# Mutating a nanobody against ferrous iron transport protein A

The target is ferrous iron transport protein A from Micrococcales: MTLHESPVGASFRVTAVRLSAPAALRLSEMGIRLGTLAYVSQRAAFGGRVVAVAGSRFALDGGTAGLIDVEALAGRP

The starting binder is a 117-residue nanobody (VHH): QVQLQESGGGLVEAGGSLRLSCLGSGLTGSNYTMGWFRQAPGKEREFVASISLYLGVTNYADSVKGRFTISRDNAKNTVYLQMSSLKPEDTAVYYCAGDSVRSGLVWGQGTQVTVSS

Structure prediction before any mutation:
Amino acid sequence: MTLHESPVGASFRVTAVRLSAPAALRLSEMGIRLGTLAYVSQRAAFGGRVVAVAGSRFALDGGTAGLIDVEALAGRP
Amino acid sequence: QVQLQESGGGLVEAGGSLRLSCLGSGLTGSNYTMGWFRQAPGKEREFVASISLYLGVTNYADSVKGRFTISRDNAKNTVYLQMSSLKPEDTAVYYCAGDSVRSGLVWGQGTQVTVSS
Repeated sequence: MTLHESPVGASFRVTAVRLSAPAALRLSEMGIRLGTLAYVSQRAAFGGRVVAVAGSRFALDGGTAGLIDVEALAGRP
Repeated sequence: QVQLQESGGGLVEAGGSLRLSCLGSGLTGSNYTMGWFRQAPGKEREFVASISLYLGVTNYADSVKGRFTISRDNAKNTVYLQMSSLKPEDTAVYYCAGDSVRSGLVWGQGTQVTVSS
């Protein structure tokens, strides 16, 4: 499933990033890359999600969220 | 304070083109997503297109894919919606919107697009 389909409160692990190389690099610089553990803290506009990674929060638009594959986790990482 | 001002709306014949502009002011910080929603009479406001200002990622509603193109000019703090192959069904008030963790969701006042048959 994708991050776009993840509800608020869901914990997840990133299993793929299907963005262009420049966009994927920028996302990785924010701390979001293959294997990242995070959770959805809020909804964002444009079908997006606010994700929390290691105590920081990042708003990702719905297009970006639809290009990040995730595996749901049973609890917080 | 973030403020958004739309322009470029008007009356156009079916099959025609328009370009909408959204000028942003007070855009501080780094990670804004900007885009367009529209609302036809008697209908809910619906997503049209968005662009991440930091990542450059675009997204489109299925109903406009291939006909509309969203773009940005960060030096001018402006986002554009190029609309082509317009249909009467595209008639709506088009709203610019911007979103970030810092500002939350901000709306423009809207600009009317009317597509005649």

The site combines the target's strand residues Q42–A45, V50 and R57–L60, loop residues L19, F46 and D61, and helical residues including R26, L27, M30, G63 and T64. The binder's CDR1, CDR3 and framework meet the strands and F46, while CDR2 reaches the helices. Numbering is sequential along each chain, not by an antibody scheme.

All structures are models, and computation, not experiment, decides whether a mutation strengthens, weakens or maintains binding. Each mutant is built from and compared with the baseline, the best design so far.

## 1. Y54→S

Y54→S in CDR2 underperforms the starting design in silico. The tyrosine lies against target R26 and M30 and makes a backbone hydrogen bond with R26. The mutant has no reliable pose, possibly because serine is too short to cover these long side chains.

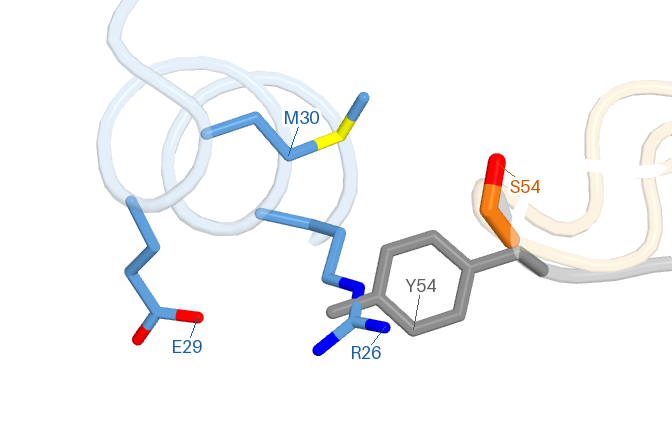
Y54→S near target R26, E29 and M30, with the old side chain gray, the new one orange and target residues blue. Dashes in these pictures mark polar contacts in a single prediction; the discussion ignores those that don't recur across predictions.

## 2. M34→F, G35→D, A97→G and L105→H

Together, M34→F and G35→D in CDR1 and A97→G and L105→H in CDR3 come out behind in the prediction. In the baseline, M34 and G35 graze target F46, A97 rests on it, and L105 contacts target A45. The mutant cannot be placed with confidence. Added charge and lost nonpolar surface may both hurt, but no mutation can be singled out.

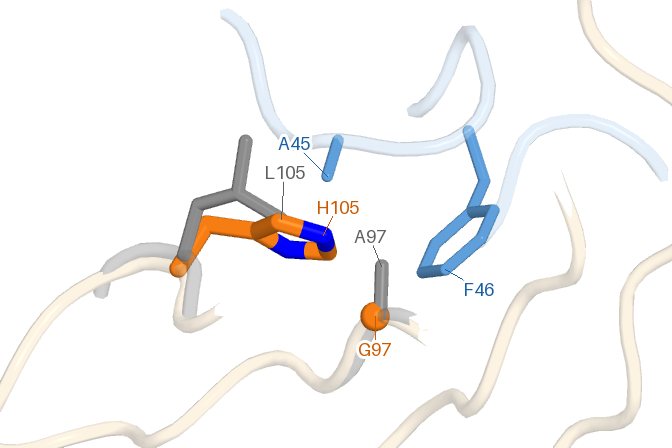
L105→H and A97→G near target A45 and F46, with the mutant overlaid on the baseline pose.

## 3. G35→N

With G35→N in CDR1, the design underperforms in silico. The glycine only brushes target F46, and the mutant's binding mode is uncertain. A polar side chain may be hard to accommodate so near the phenyl ring.

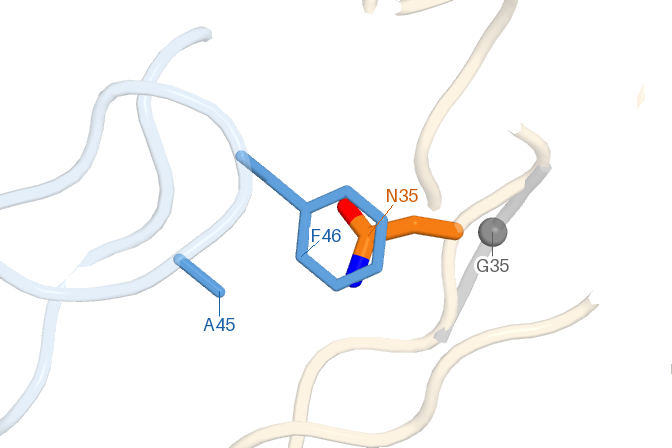
G35→N near target A45 and F46, with the mutant overlaid on the baseline pose.

## 4. A97→F

A97→F in CDR3 puts the design behind in the prediction. Alanine's methyl group already reaches target F46, so a second ring probably crowds the space that F46 occupies. No convincing pose emerges.

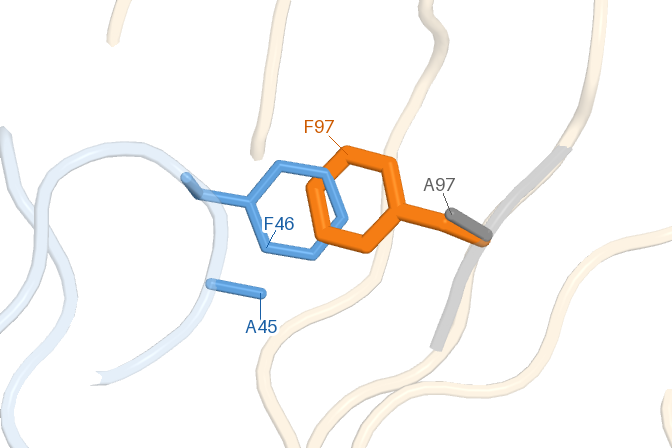
A97→F near target A45 and F46, with the mutant overlaid on the baseline pose.

## 5. T33→V

The CDR1 mutant T33→V underperforms in silico. Threonine sits against target F46 and D61, whereas the valine mutant has no dependable placement. The swap replaces a hydroxyl with a methyl at nearly constant size. T33 shows no hydrogen bond to the target, however, so the contacts leave the loss unexplained.

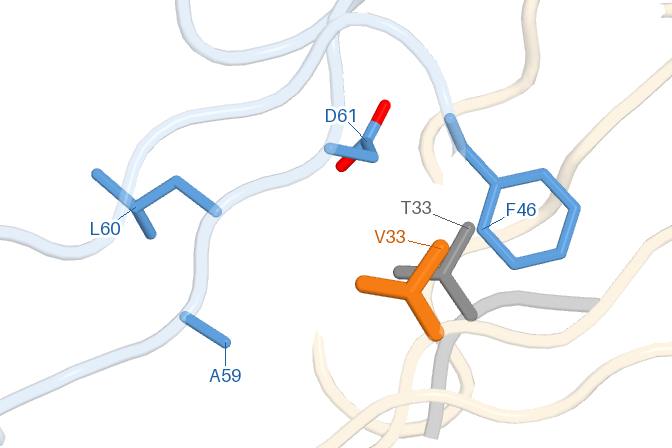
T33→V beside target F46, A59, L60 and D61.

## 6. T33→V, S52→R, Y54→H and N59→L

Combining T33→V in CDR1 with S52→R, Y54→H and N59→L in CDR2 leaves the design behind in the prediction. Beyond the T33 and Y54 contacts already described, baseline S52 skims target D61 and N59 rests on target G63. Arginine could in principle pair with D61, but there is no trustworthy pose to show it. T33→V is unfavorable alone, so the other mutations cannot be judged individually.

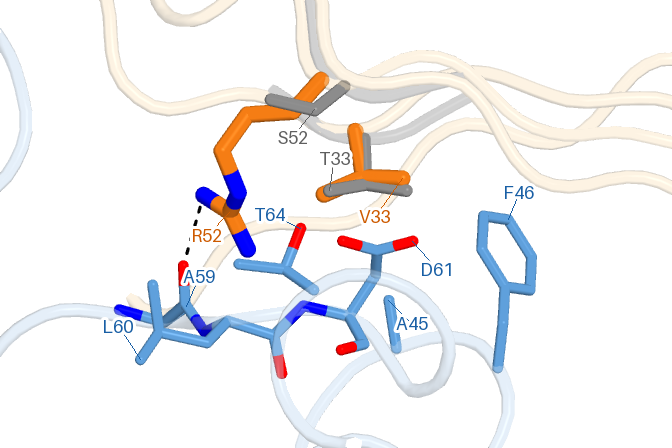
S52→R and T33→V near target A45, F46, A59, L60, D61 and T64.

## 7. D99→Y

D99→Y in CDR3 outperforms the baseline in silico by a wide margin. Aspartate contacts target A45 and F46 and hydrogen-bonds to the A45 backbone. Tyrosine gives up that bond but spreads across target A44, A45, F46, V50 and A59, while binder L105 loses its packing against A45. An aromatic ring probably suits this nonpolar patch better than a carboxylate, which is costly to strip of water. This mutant becomes the baseline.

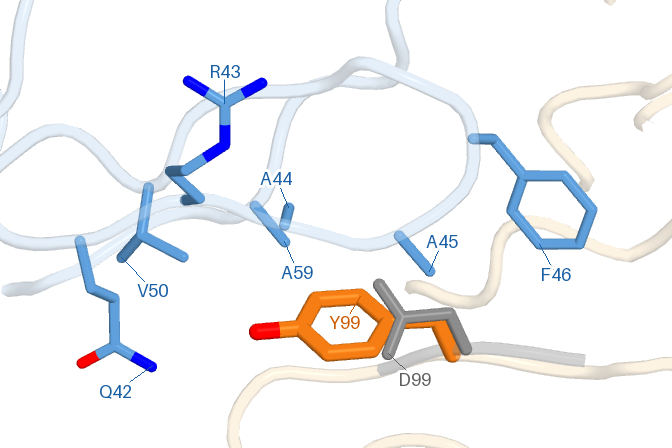
D99→Y among target Q42, R43, A44, A45, F46, V50 and A59.

## 8. L105→Q

The prediction places L105→Q in CDR3 behind the new baseline. Leucine now makes only glancing contact with target A45, whereas glutamine packs against it. The added contact does not account for the result, though a polar amide may be a poor partner for alanine's methyl group.

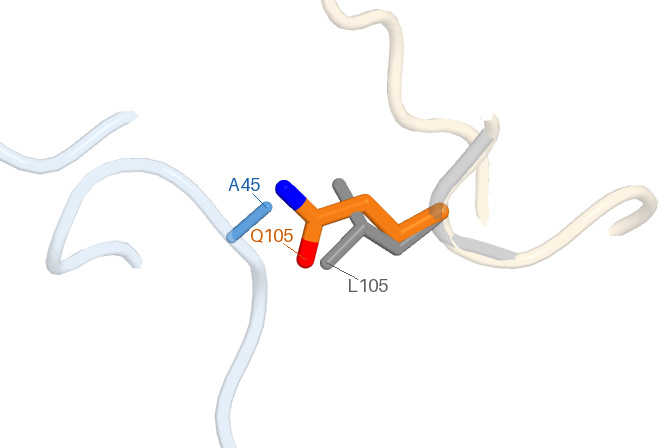
L105→Q beside target A45.

## 9. G29→F

G29→F in CDR1 underperforms in silico. Neither residue makes lasting contact with the target, so the interface offers no explanation. The loop may depend on glycine's backbone flexibility.

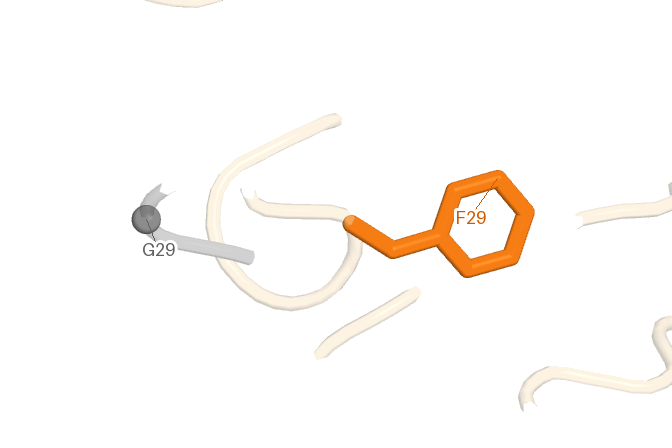
G29→F, with the old binder overlaid on the new pose and no target residue close enough to draw.

## 10. G98→Q

The CDR3 mutation G98→Q comes out behind in the prediction. Both residues merely graze target F46, so the longer side chain gains nothing there. The cause may lie in the loop's shape next to binder Y99.

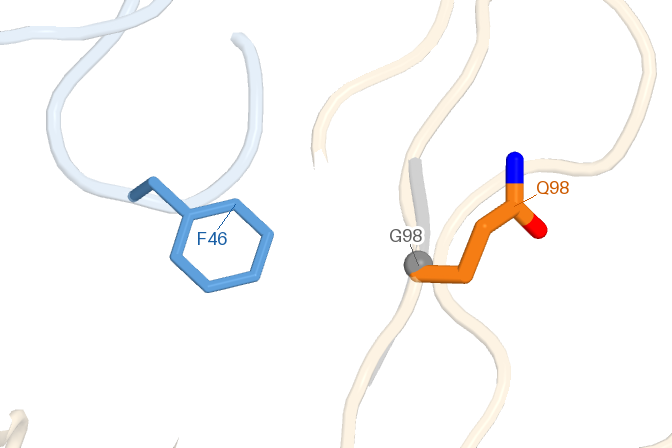
G98→Q near target F46.

## 11. A97→I

A97→I in CDR3 underperforms severely in silico. Alanine fits against target F46, but the isoleucine mutant finds no credible pose. As with phenylalanine, the likely problem is bulk: a nonpolar side chain here apparently must also be small.

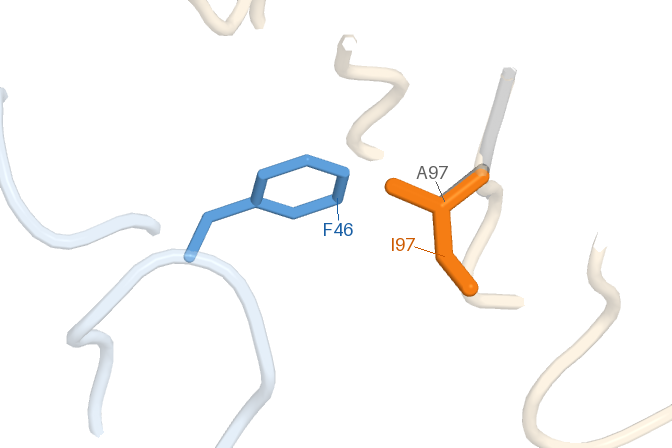
A97→I beside target F46, with the mutant overlaid on the baseline pose.

## 12. S52→D

With S52→D in CDR2, the design falls far behind in the prediction. Serine lies at the edge of contact with target D61, and the mutant cannot be positioned reliably. Repulsion between neighboring carboxylates is plausible, as is crowding, since the earlier mutant carrying R52 also loses its pose.

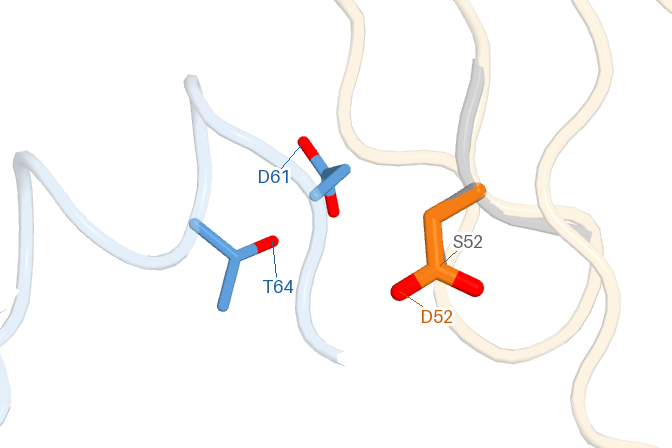
S52→D near target D61 and T64, with the mutant overlaid on the baseline pose.

## 13. V101→D

In silico, V101→D in CDR3 underperforms the baseline. Valine touches target V50 and A59, while aspartate keeps only V50. The mutation reduces nonpolar contact and puts a charge beside a hydrophobic residue, and either could contribute.

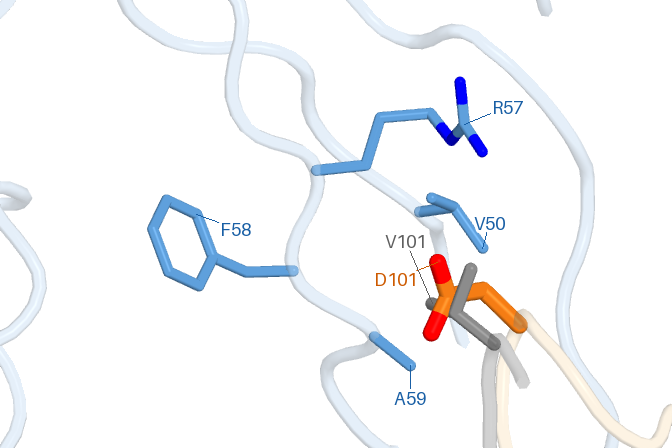
V101→D near target V50, R57, F58 and A59.

## 14. T33→I, L55→Y, V57→H and S103→E

The combination of T33→I in CDR1, L55→Y and V57→H in CDR2, and S103→E in CDR3 comes out ahead in the prediction. I33 retains target F46 and D61 and adds A59 and L60, a reach that the shorter valine may lack. Y55 keeps leucine's contacts with target R26, L27 and T64 and extends to A23 and L60. It also hydrogen-bonds to target T64 and to D61, including its backbone.

H57 moves from target G63 to L19 and T64, and position 103 has no persistent target contact before or after. Binder L105 regains target A45, while binder N59 leaves target G63. Broader packing and new hydrogen bonds plausibly explain the gain, but no single mutation can take the credit. All four are carried forward.

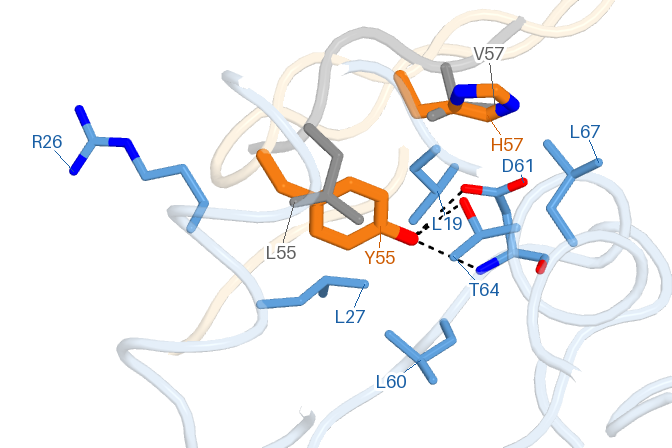
L55→Y and V57→H among target L19, R26, L27, L60, D61, T64 and L67.

## 15. S30→R

S30→R in CDR1 outperforms the baseline in silico. Neither side chain holds a contact with the target, and binder Y55 loses its hydrogen bond to target T64, so the contacts do not explain the gain. An indirect effect on loop shape or surface charge is possible. R30 joins the baseline.

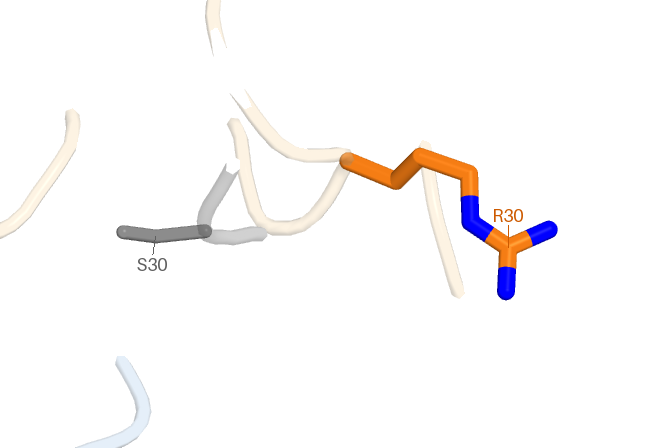
S30→R, with the old binder overlaid on the new pose and no target residue close enough to draw.

## 16. Y54→F, N59→L, A97→T and Y99→R

Y54→F and N59→L in CDR2, with A97→T and Y99→R in CDR3, come out far behind in the prediction. In the current baseline, binder Y54, N59 and Y99 hydrogen-bond to target E29, D61 and Q42, respectively, and A97 lightly touches target F46. Phenylalanine and leucine side chains cannot form such bonds, threonine adds bulk, and arginine brings charge to the nonpolar patch under Y99. The mutant has no well-defined pose, and these possible causes cannot be separated.

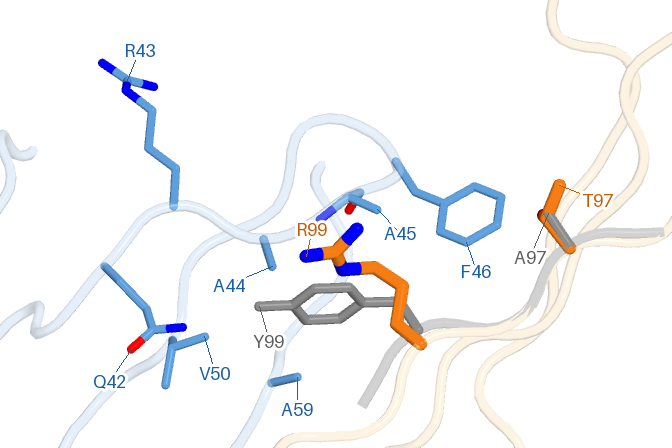
Y99→R and A97→T near target Q42, R43, A44, A45, F46, V50 and A59, with the mutant overlaid on the baseline pose.

## 17. V101→A

The CDR3 mutant V101→A underperforms in silico. Valine now spans target V50, R57 and A59, while alanine reaches only V50. Both alanine and aspartate lose A59, which suggests that valine's branched nonpolar shape matters more than simply being uncharged.

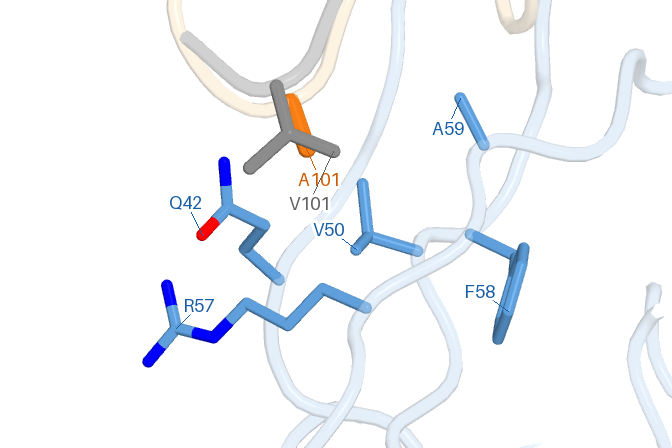
V101→A near target Q42, V50, R57, F58 and A59.

## Final design

The best design overall is mutant 15: QVQLQESGGGLVEAGGSLRLSCLGSGLTGRNYIMGWFRQAPGKEREFVASISLYYGHTNYADSVKGRFTISRDNAKNTVYLQMSSLKPEDTAVYYCAGYSVREGLVWGQGTQVTVSS

It carries S30→R, T33→I, L55→Y, V57→H, D99→Y and S103→E. It far outperforms the starting design in silico, although its predicted interface is only moderately confident.

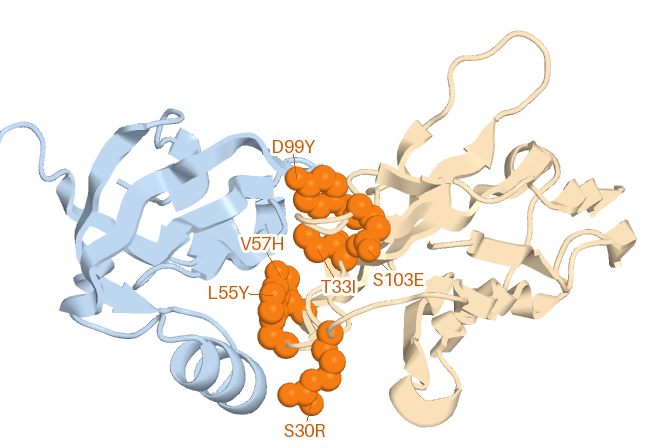
The whole final complex, with the target pale blue, the binder pale orange and side chains that differ from the start shown as orange spheres.

## What the target wants from a binder

The predictions favor a close fit around target F46, supplied by binder I33, F37, F47, S50 and Y99. The clearest single gain comes from tyrosine at binder position 99, whose ring covers the nonpolar patch of target A44, A45, F46, V50 and A59, with a hydrogen bond to Q42. Branched nonpolar residues at binder positions 101 and 105 are preferred on its flanks.

On the helical side, the models favor aromatic residues that can also hydrogen-bond: binder Y54 lies on target R26 and M30 and bonds to E29, while binder Y55 lies along the helices and bonds to target D61, as does binder N59. Y55, H57 and I33 are supported only as a group, together with E103. Binder R30 is favored without a clear structural reason.

The predictions argue against bulk at binder position 97, replacing the glycines at 29, 35 and 98, valine at 33, aspartate at 52 beside target D61, shrinking Y54 or V101, and aspartate at 99 or 101 against the target's nonpolar strand surface.